# Minibinder recognition of a 2'-5' RNA ligase family protein

The target is a 2'-5' RNA ligase family protein from Micrococcales.

Target sequence: MGASESPLSRAVSVSPTILPGKSYLSLILEVPDDVQDAVMNWRRQHGAAEGYPPHITVFISELGEKPYVEANRFLREMRSELRGRGPAEIALSGTGTFRPISDVVYLALARGSDFLNHLHEQCRRIRNSASPFMFHPHMTIVQNERRQLLEAAFRAFDAFEAHFTVHRACAFLSDEEGWTHLGNISFD

Starting binder sequence: SKEENEKRKEKANEAFEKAVNDYLKKYGDGDEGEVNAQLNKELQEHQQTFENIRKEYKAEQAK

Folding the sequences together gives this model.
């Protein structure tokens, strides 16, 4: 991640940035290997930061002084709420961007936004969201890169499409050291 | 066409960037809550524009 500062990079972030000394609860949906590989190969080919493998973020919440206690409580409550929910269908189709508010280029959802919005609202009933923005379901292709690279990703994936079924959500603790897997929430 | 859809998205991105930059130039040092609220409004409108472009393109392809 570069140290570049534009007037816009400090104002807000649609996708919460990990701040020094803070940790976050991240709930995500996994995407199939072929989708992951397409994005990861593109990132490597273009020298973009690899970051965590491509995924669809459901919810991010700032953790307090006892992060593992707080996160485990969240997991227990969500497991209770989602038991028997059943799998959901996701379709990704084409690109979008949050620039200049956040330096993100993403794949948009053509199917599954209602499911993601509902799941996000279930999370919000338990914890506050880390973002001041309305939830926008997406799968990040690249983030926090120079404008030329963001524009290249925007064009490169504009015709990309994928369809798949998700059966669980995965929870992580995120901090400056990276992502630590906390557990999964099955929709079975 | 595919080329026209790409140009519509690029034009929407340029308009959004100008709107956000113009706002922040004038008011970016103001109250954080008010700035965040305005940027959230701009982002919601931009996302709606993208959704409209996507839906119109998909409808044309289905014919």
């Amino acid at each position: 991640m570069g140290a570049s500062e534009s007037p816009l990079s400090r104002a807000v972030s649609v996708s919460p940035t990990i701040l020094p000394g803070k940790s976050y609860l991240s709930l995500i949906l996994e995407v199939p290997d072929d989708v992951q590989d397409a994005v990861m190969n593109w990132r490597r080919q273009h020298g973009a930061a690899e970051g965590y493998p491509p995924h669809i973020t459901v919810f991010i919440s700032e953790l307090g002084e006892k992060p593992y206690v707080e996160a485990n409580r969240f997991l227990r409550e969500m497991r209770s709420e989602l038991r028997g929910r059943g799998p959901a269908e996701i379709a990704l189709s084409g690109t979008g961007t949050f620039r200049p508010i956040s330096d993100v280029v993403y794949l948009a959802l053509a199917r599954g936004s209602d499911f993601l919005n509902h799941l996000h609202e279930q999370c919000r009933r338990i914890r506050n969201s880390a973002s001041p923005f309305m939830f926008h379901p997406h799968m990040t292709i690249v983030q926090n890169e120079r404008r030329q690279l963001l524009e290249a990703a925007f064009r490169a994936f504009d015709a990309f499409e994928a369809h798949f079924t998700v059966h669980r959500a995965c929870a992580f603790l995120s901090d400056e050291e990276g992502w630590t897997h906390l557990g999964n929430i099955s929709f079975d | 066409s595919k080329e026209e859809n790409e140009k519509r998205k690029e034009k929407a991105n340029e308009a959004f960037e100008k709107a956000v930059n113009d706002y922040l130039k004038k008011y970016g040092d103001g109250d954080e809550g008010e700035v965040n609220a305005q940027l959230n409004k701009e982002l919601q409108e931009h996302q709606q524009t993208f959704e409209n472009i996507r839906k119109e393109y998909k409808a044309e392809q289905a014919k």

None of these binders has been made or assayed, so all structures and binding effects are predictions.

## 1. Positions 10 and 39

Mutating the binder's glutamate 10 to aspartate and leucine 39 to valine is predicted to destabilize the complex greatly. In the starting design, which remains the template, Glu10 on helix 1 grazes target Arg155, and Leu39 on helix 2 rests against target Val12 and Phe133. The variant has no reliable pose. Valine may be too short for that hydrophobic patch, though either mutation could be responsible.

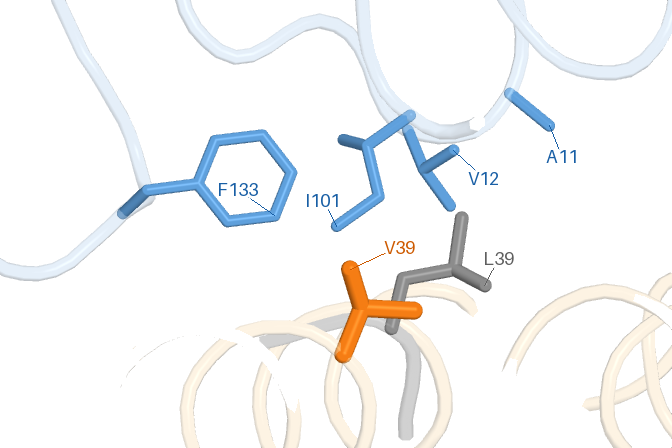
Leucine 39 (gray) to valine (orange), with target Val12, Ile101 and Phe133 in blue. Here and below, any dashes link polar atoms that lie close in one sampled model; a bond that most other predictions lack is treated as absent in the text.

## 2. Position 40

With asparagine 40 changed to tyrosine, the design is predicted to bind far more weakly. Asn40, on helix 2, lies against target Phe133 and hydrogen-bonds to the backbone of target Met134. The variant cannot be placed with confidence, plausibly because a bulky ring cannot replace a small amide so close to a loop backbone.

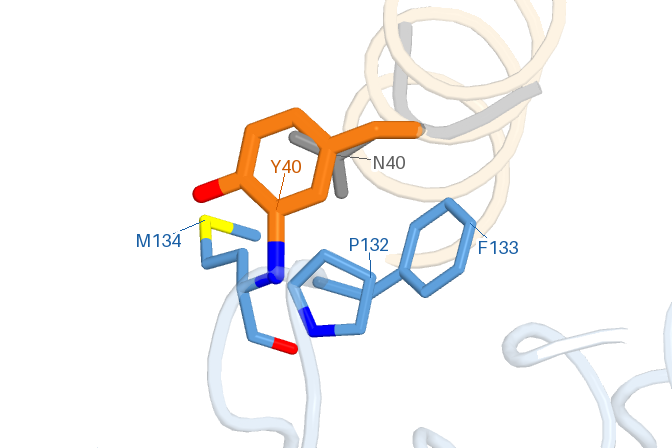
Asparagine 40 to tyrosine, beside target Pro132, Phe133 and Met134.

## 3. Positions 39 and 40

Leucine 39 to phenylalanine and asparagine 40 to leucine are together predicted to destabilize the complex severely. Both original residues touch target Phe133; their replacements' contacts are uncertain. Leucine is close to asparagine in size but cannot form its side-chain hydrogen bond, and phenylalanine may add crowding.

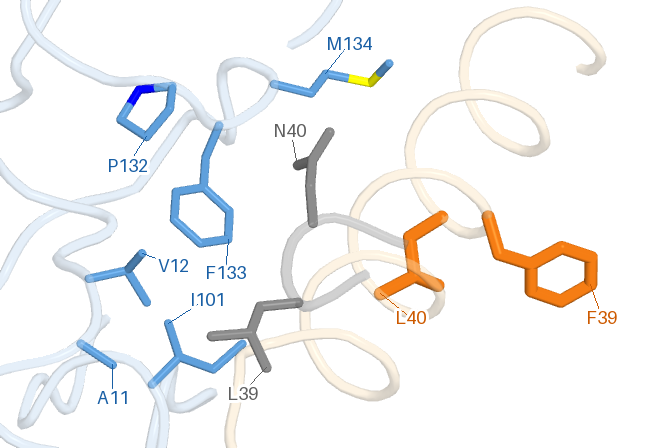
Leucine 39 to phenylalanine and asparagine 40 to leucine, overlaid on the template pose near target Val12, Phe133 and Met134.

## 4. Positions 9 and 50

Changing lysine 9 to histidine and phenylalanine 50 to isoleucine gives much weaker predicted binding. Lys9, on helix 1, hydrogen-bonds to the backbone of target Thr95 and forms a salt bridge with target Asp158. Phe50, on helix 2, covers target Gly96, and both residues touch target Phe154. No dependable pose emerges, but histidine, shorter and mostly neutral, probably cannot maintain the ion pair.

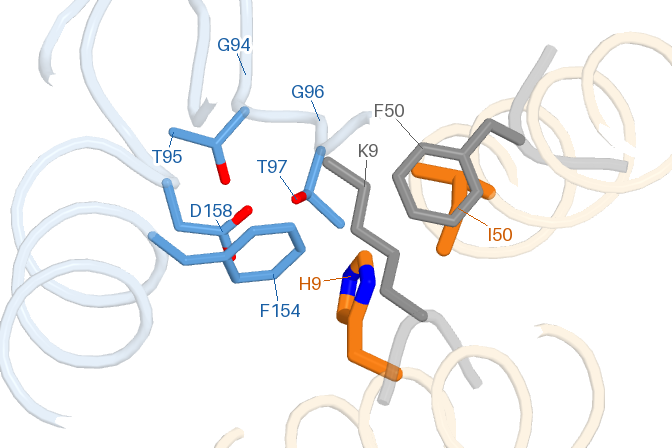
Lysine 9 to histidine and phenylalanine 50 to isoleucine, with target Thr95, Gly96, Phe154 and Asp158.

## 5. Position 16

Phenylalanine 16 to aspartate is predicted to destabilize the complex sharply. The ring projects from helix 1 onto the target loop of Arg99, Pro100 and Ile101. The variant's placement is unresolved. A short carboxylate presumably sacrifices nonpolar contact and is costly to bury, even near an arginine.

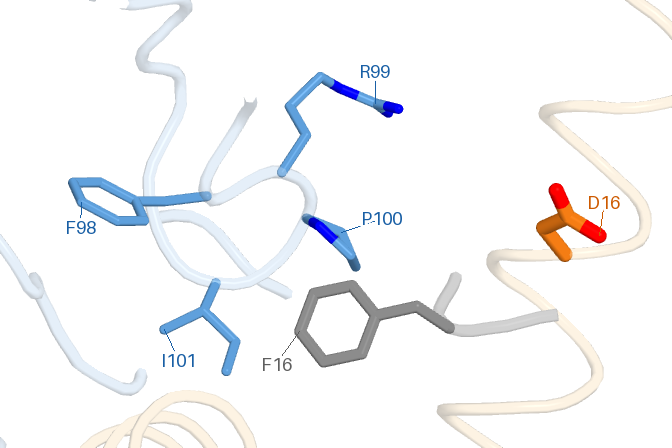
Phenylalanine 16 to aspartate, overlaid on the template pose beside target Arg99, Pro100 and Ile101.

## 6. Positions 10 and 36

A design carrying glutamate 10 to isoleucine and asparagine 36 to leucine is predicted to bind more tightly. Position 10 trades a glancing contact with target Arg155 for one with Phe154. Position 36, on helix 2, moves from target Val12 to Pro132 and Phe133, whose rings suit leucine. Binder Asn13 also gains contact with target Phe154, and binder Glu32 with target Leu8. Better nonpolar packing may explain the gain, and both mutations enter the template.

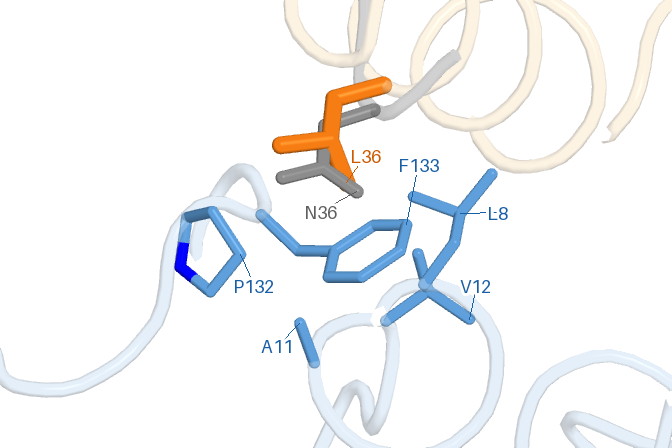
Asparagine 36 to leucine, with target Val12, Pro132 and Phe133.

## 7. Positions 10 and 40

Isoleucine 10 to tyrosine with asparagine 40 to methionine is predicted to weaken binding greatly. In the new template, Ile10 only brushes target Phe154, while Asn40 hydrogen-bonds to the backbones of target Pro132 and Met134. The variant lacks a trustworthy pose. Methionine's inability to supply those bonds is a likely cause, though tyrosine may contribute.

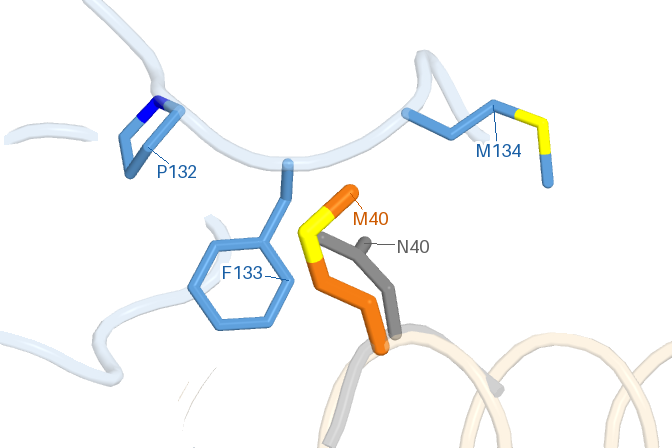
Asparagine 40 to methionine, facing target Pro132, Phe133 and Met134.

## 8. Positions 16 and 39

Mutating phenylalanine 16 to valine and leucine 39 to tryptophan leaves the predicted complex far less stable. Phe16 and Leu39 meet target Ile101 from different helices, and the variant's contacts cannot be assigned. Valine may leave a gap while tryptophan overfills its site.

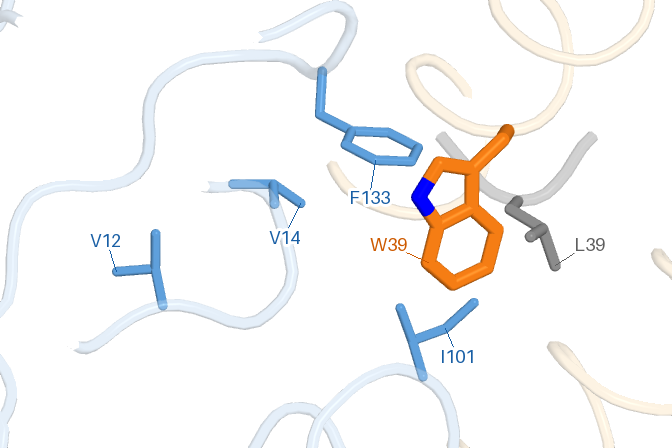
Leucine 39 to tryptophan, among target Val12, Val14, Ile101 and Phe133.

## 9. Positions 40 and 54

This design combines asparagine 40 to methionine with arginine 54 to isoleucine and is predicted to bind much more weakly. It removes the amide that bonds to the target backbone, along with the long helix 2 side chain that reaches target Ala110. No convincing pose results, and the two effects cannot be separated.

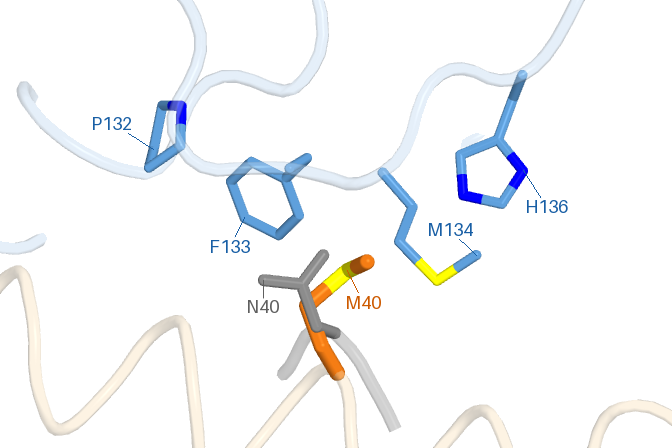
Asparagine 40 to methionine, overlaid on the template pose near target Pro132, Phe133 and Met134.

## 10. Position 6

Glutamate 6 to leucine is predicted to stabilize the complex greatly. Glu6, early in helix 1, holds a negative charge close to target Asp158, whereas Leu6 nestles against target Phe154, Arg155 and Asp158. Binder Ile10 now settles onto target Phe154, although the contacts gained by binder Asn13 and Glu32 in design 6 lapse. The benefit probably comes from exchanging repulsion for packing. Leu6 joins the template.

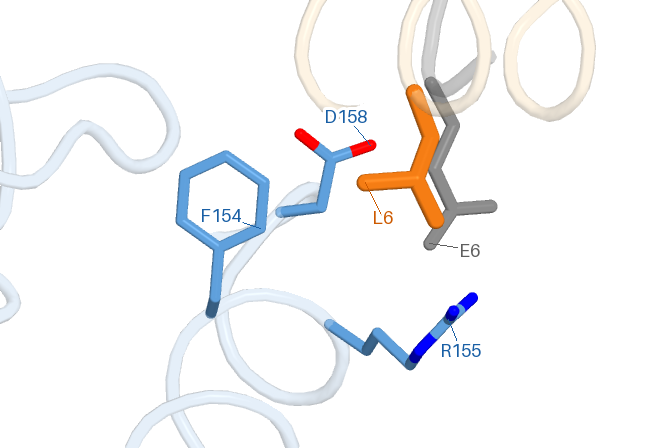
Glutamate 6 to leucine, with target Phe154, Arg155 and Asp158.

## 11. Positions 20 and 44

Valine 20 to leucine and glutamine 44 to isoleucine are predicted to destabilize the complex strongly. Val20, on helix 1, fits against target Pro100 and Ile101, and Gln44, on helix 2, lies along target Met134. Added length or altered branching could spoil these fits, but without a reliable pose the cause stays open.

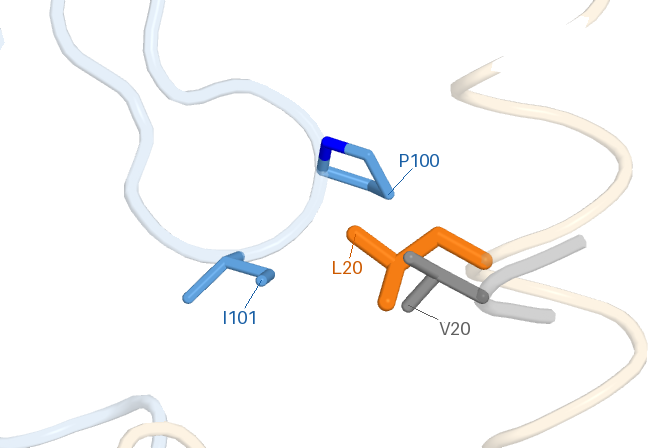
Valine 20 to leucine, overlaid on the template pose beside target Pro100 and Ile101.

## 12. Positions 13 and 36

With asparagine 13 to histidine and leucine 36 to lysine, the binder is predicted to bind far more weakly. Asn13, on helix 1, skims target Thr97 and Arg99; histidine presses against both and hydrogen-bonds to the latter's backbone. Lys36 keeps leucine's contact with target Pro132. However, binder Gln47 loses its backbone bond to target Thr97, and binder Phe50 its packing there. Histidine may displace these neighbors, or lysine may suit a nonpolar site poorly.

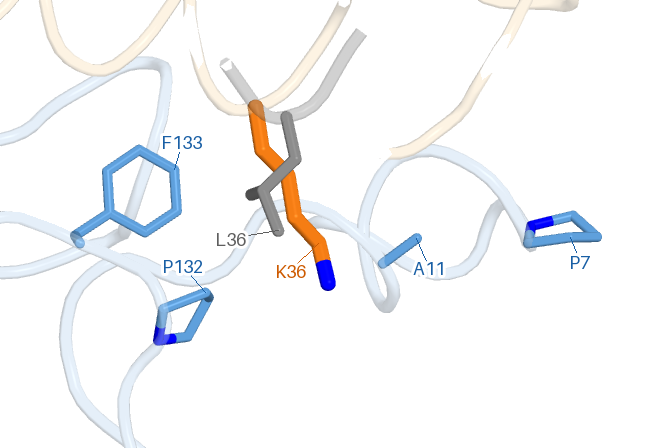
Leucine 36 to lysine, near target Pro7, Pro132 and Phe133.

## 13. Positions 32 and 40

Glutamate 32 to valine plus asparagine 40 to phenylalanine brings a large predicted loss of complex stability. Position 32, on helix 2, lets go of target Pro7. Phe40 still touches target Phe133 but makes no bond to target Met134. Binder Leu39 also separates from target Phe133, and binder Gln47 from target His136, suggesting that the ring disturbs the seating of the helix.

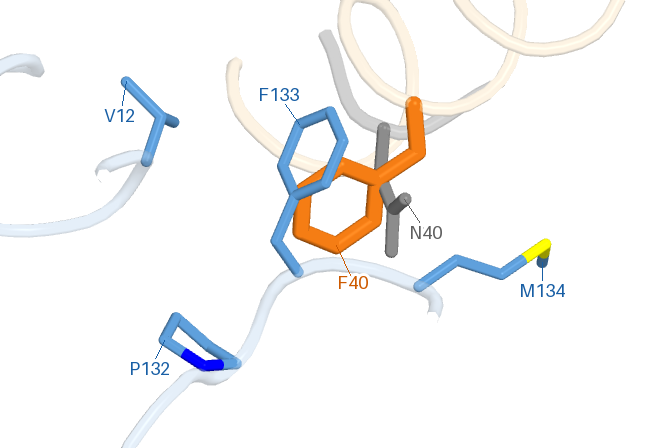
Asparagine 40 to phenylalanine, with target Pro132, Phe133 and Met134.

## 14. Positions 36 and 54

Leucine 36 to lysine with arginine 54 to tyrosine is predicted to destabilize the complex. Tyr54 preserves the contact with target Ala110, but Lys36 only grazes target Pro132 and its surroundings. Binder Leu43 loses target Ile101, and binder Gln47 loses target Thr97 and Phe98. A renewed contact between binder Asn13 and target Phe154 apparently cannot offset this loosening.

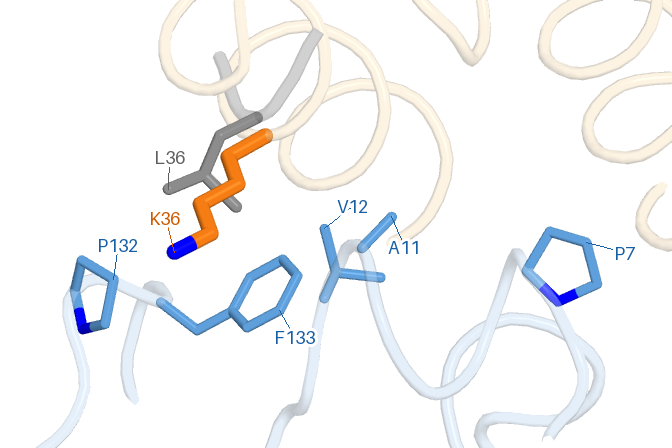
Leucine 36 to lysine, among target Ala11, Val12, Pro132 and Phe133.

## 15. Position 54

Changing arginine 54 to lysine yields a design predicted to bind much more weakly. Arg54 lies against target Ala110, and the variant has no well-defined pose. That contact does not explain so large an effect. Charge alone seems insufficient, and a flat group, which tyrosine also offers, may matter.

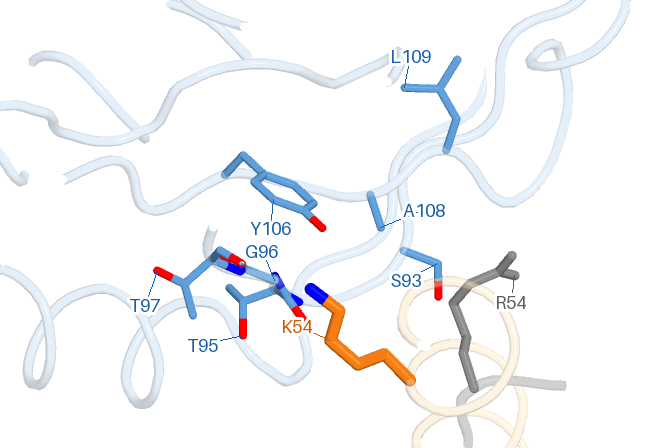
Arginine 54 to lysine, overlaid on the template pose near target Ser93, Thr95 and Leu109.

## 16. Positions 47 and 50

Glutamine 47 to isoleucine and phenylalanine 50 to leucine are predicted to stabilize the complex. Ile47, on helix 2, stays against target Phe98 and His136 while giving up hydrogen bonds to target Tyr106 and the Thr97 backbone. Leu50 keeps target Gly96 but releases target Thr97 and Phe154, both now contacted by binder Asn13. Binder Leu43 loses target Ile101. The lost bonds may barely have repaid the cost of burying glutamine, though neither mutation is tested alone. Both are kept.

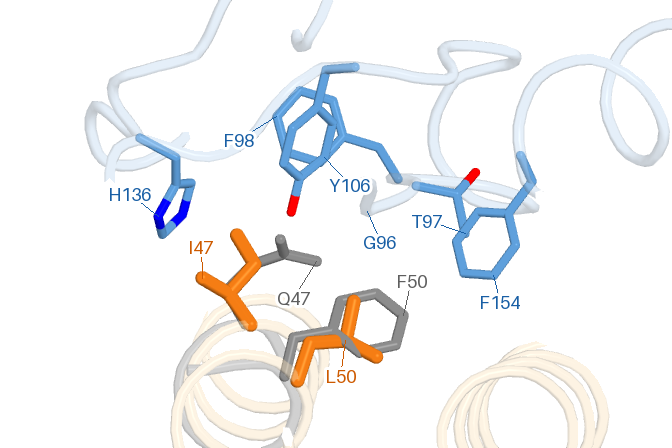
Glutamine 47 to isoleucine and phenylalanine 50 to leucine, with target Gly96, Phe98, Tyr106 and His136.

## What the predictions favor

Design 16 is the best overall. Carrying Leu6, Ile10, Leu36, Ile47 and Leu50, it is predicted to bind far more tightly than the start.

Final binder sequence: SKEENLKRKIKANEAFEKAVNDYLKKYGDGDEGEVLAQLNKELQEHIQTLENIRKEYKAEQAK

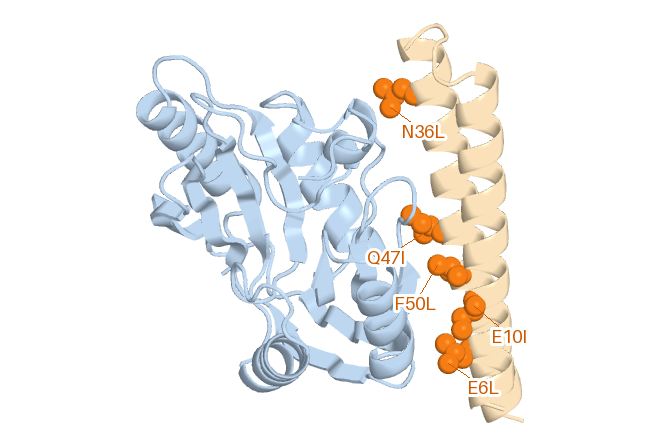
The final complex, with the target pale blue, the binder pale orange and side chains that differ from the start as orange spheres.

On helix 1, the predictions favor nonpolar residues at 6 and 10 around target Phe154, with the clearest evidence for Leu6. Binder Phe16 and Val20 cover target Pro100 and Ile101. Complementary charges flank them: Lys9 pairs with target Asp158, and Glu17, never varied, with target Arg99 and Arg147.

On helix 2, they favor aliphatic side chains at 36, 39, 47 and 50, although that evidence comes from paired mutations. They also favor arginine at 54 and asparagine at 40, whose amide bonds to the target backbone; every design replacing either fares worse.

The predictions argue against acidic residues at 6 or 16, lysine at 54 and probably 36, resizing Leu39, and hydrophobic or aromatic replacements for Asn40.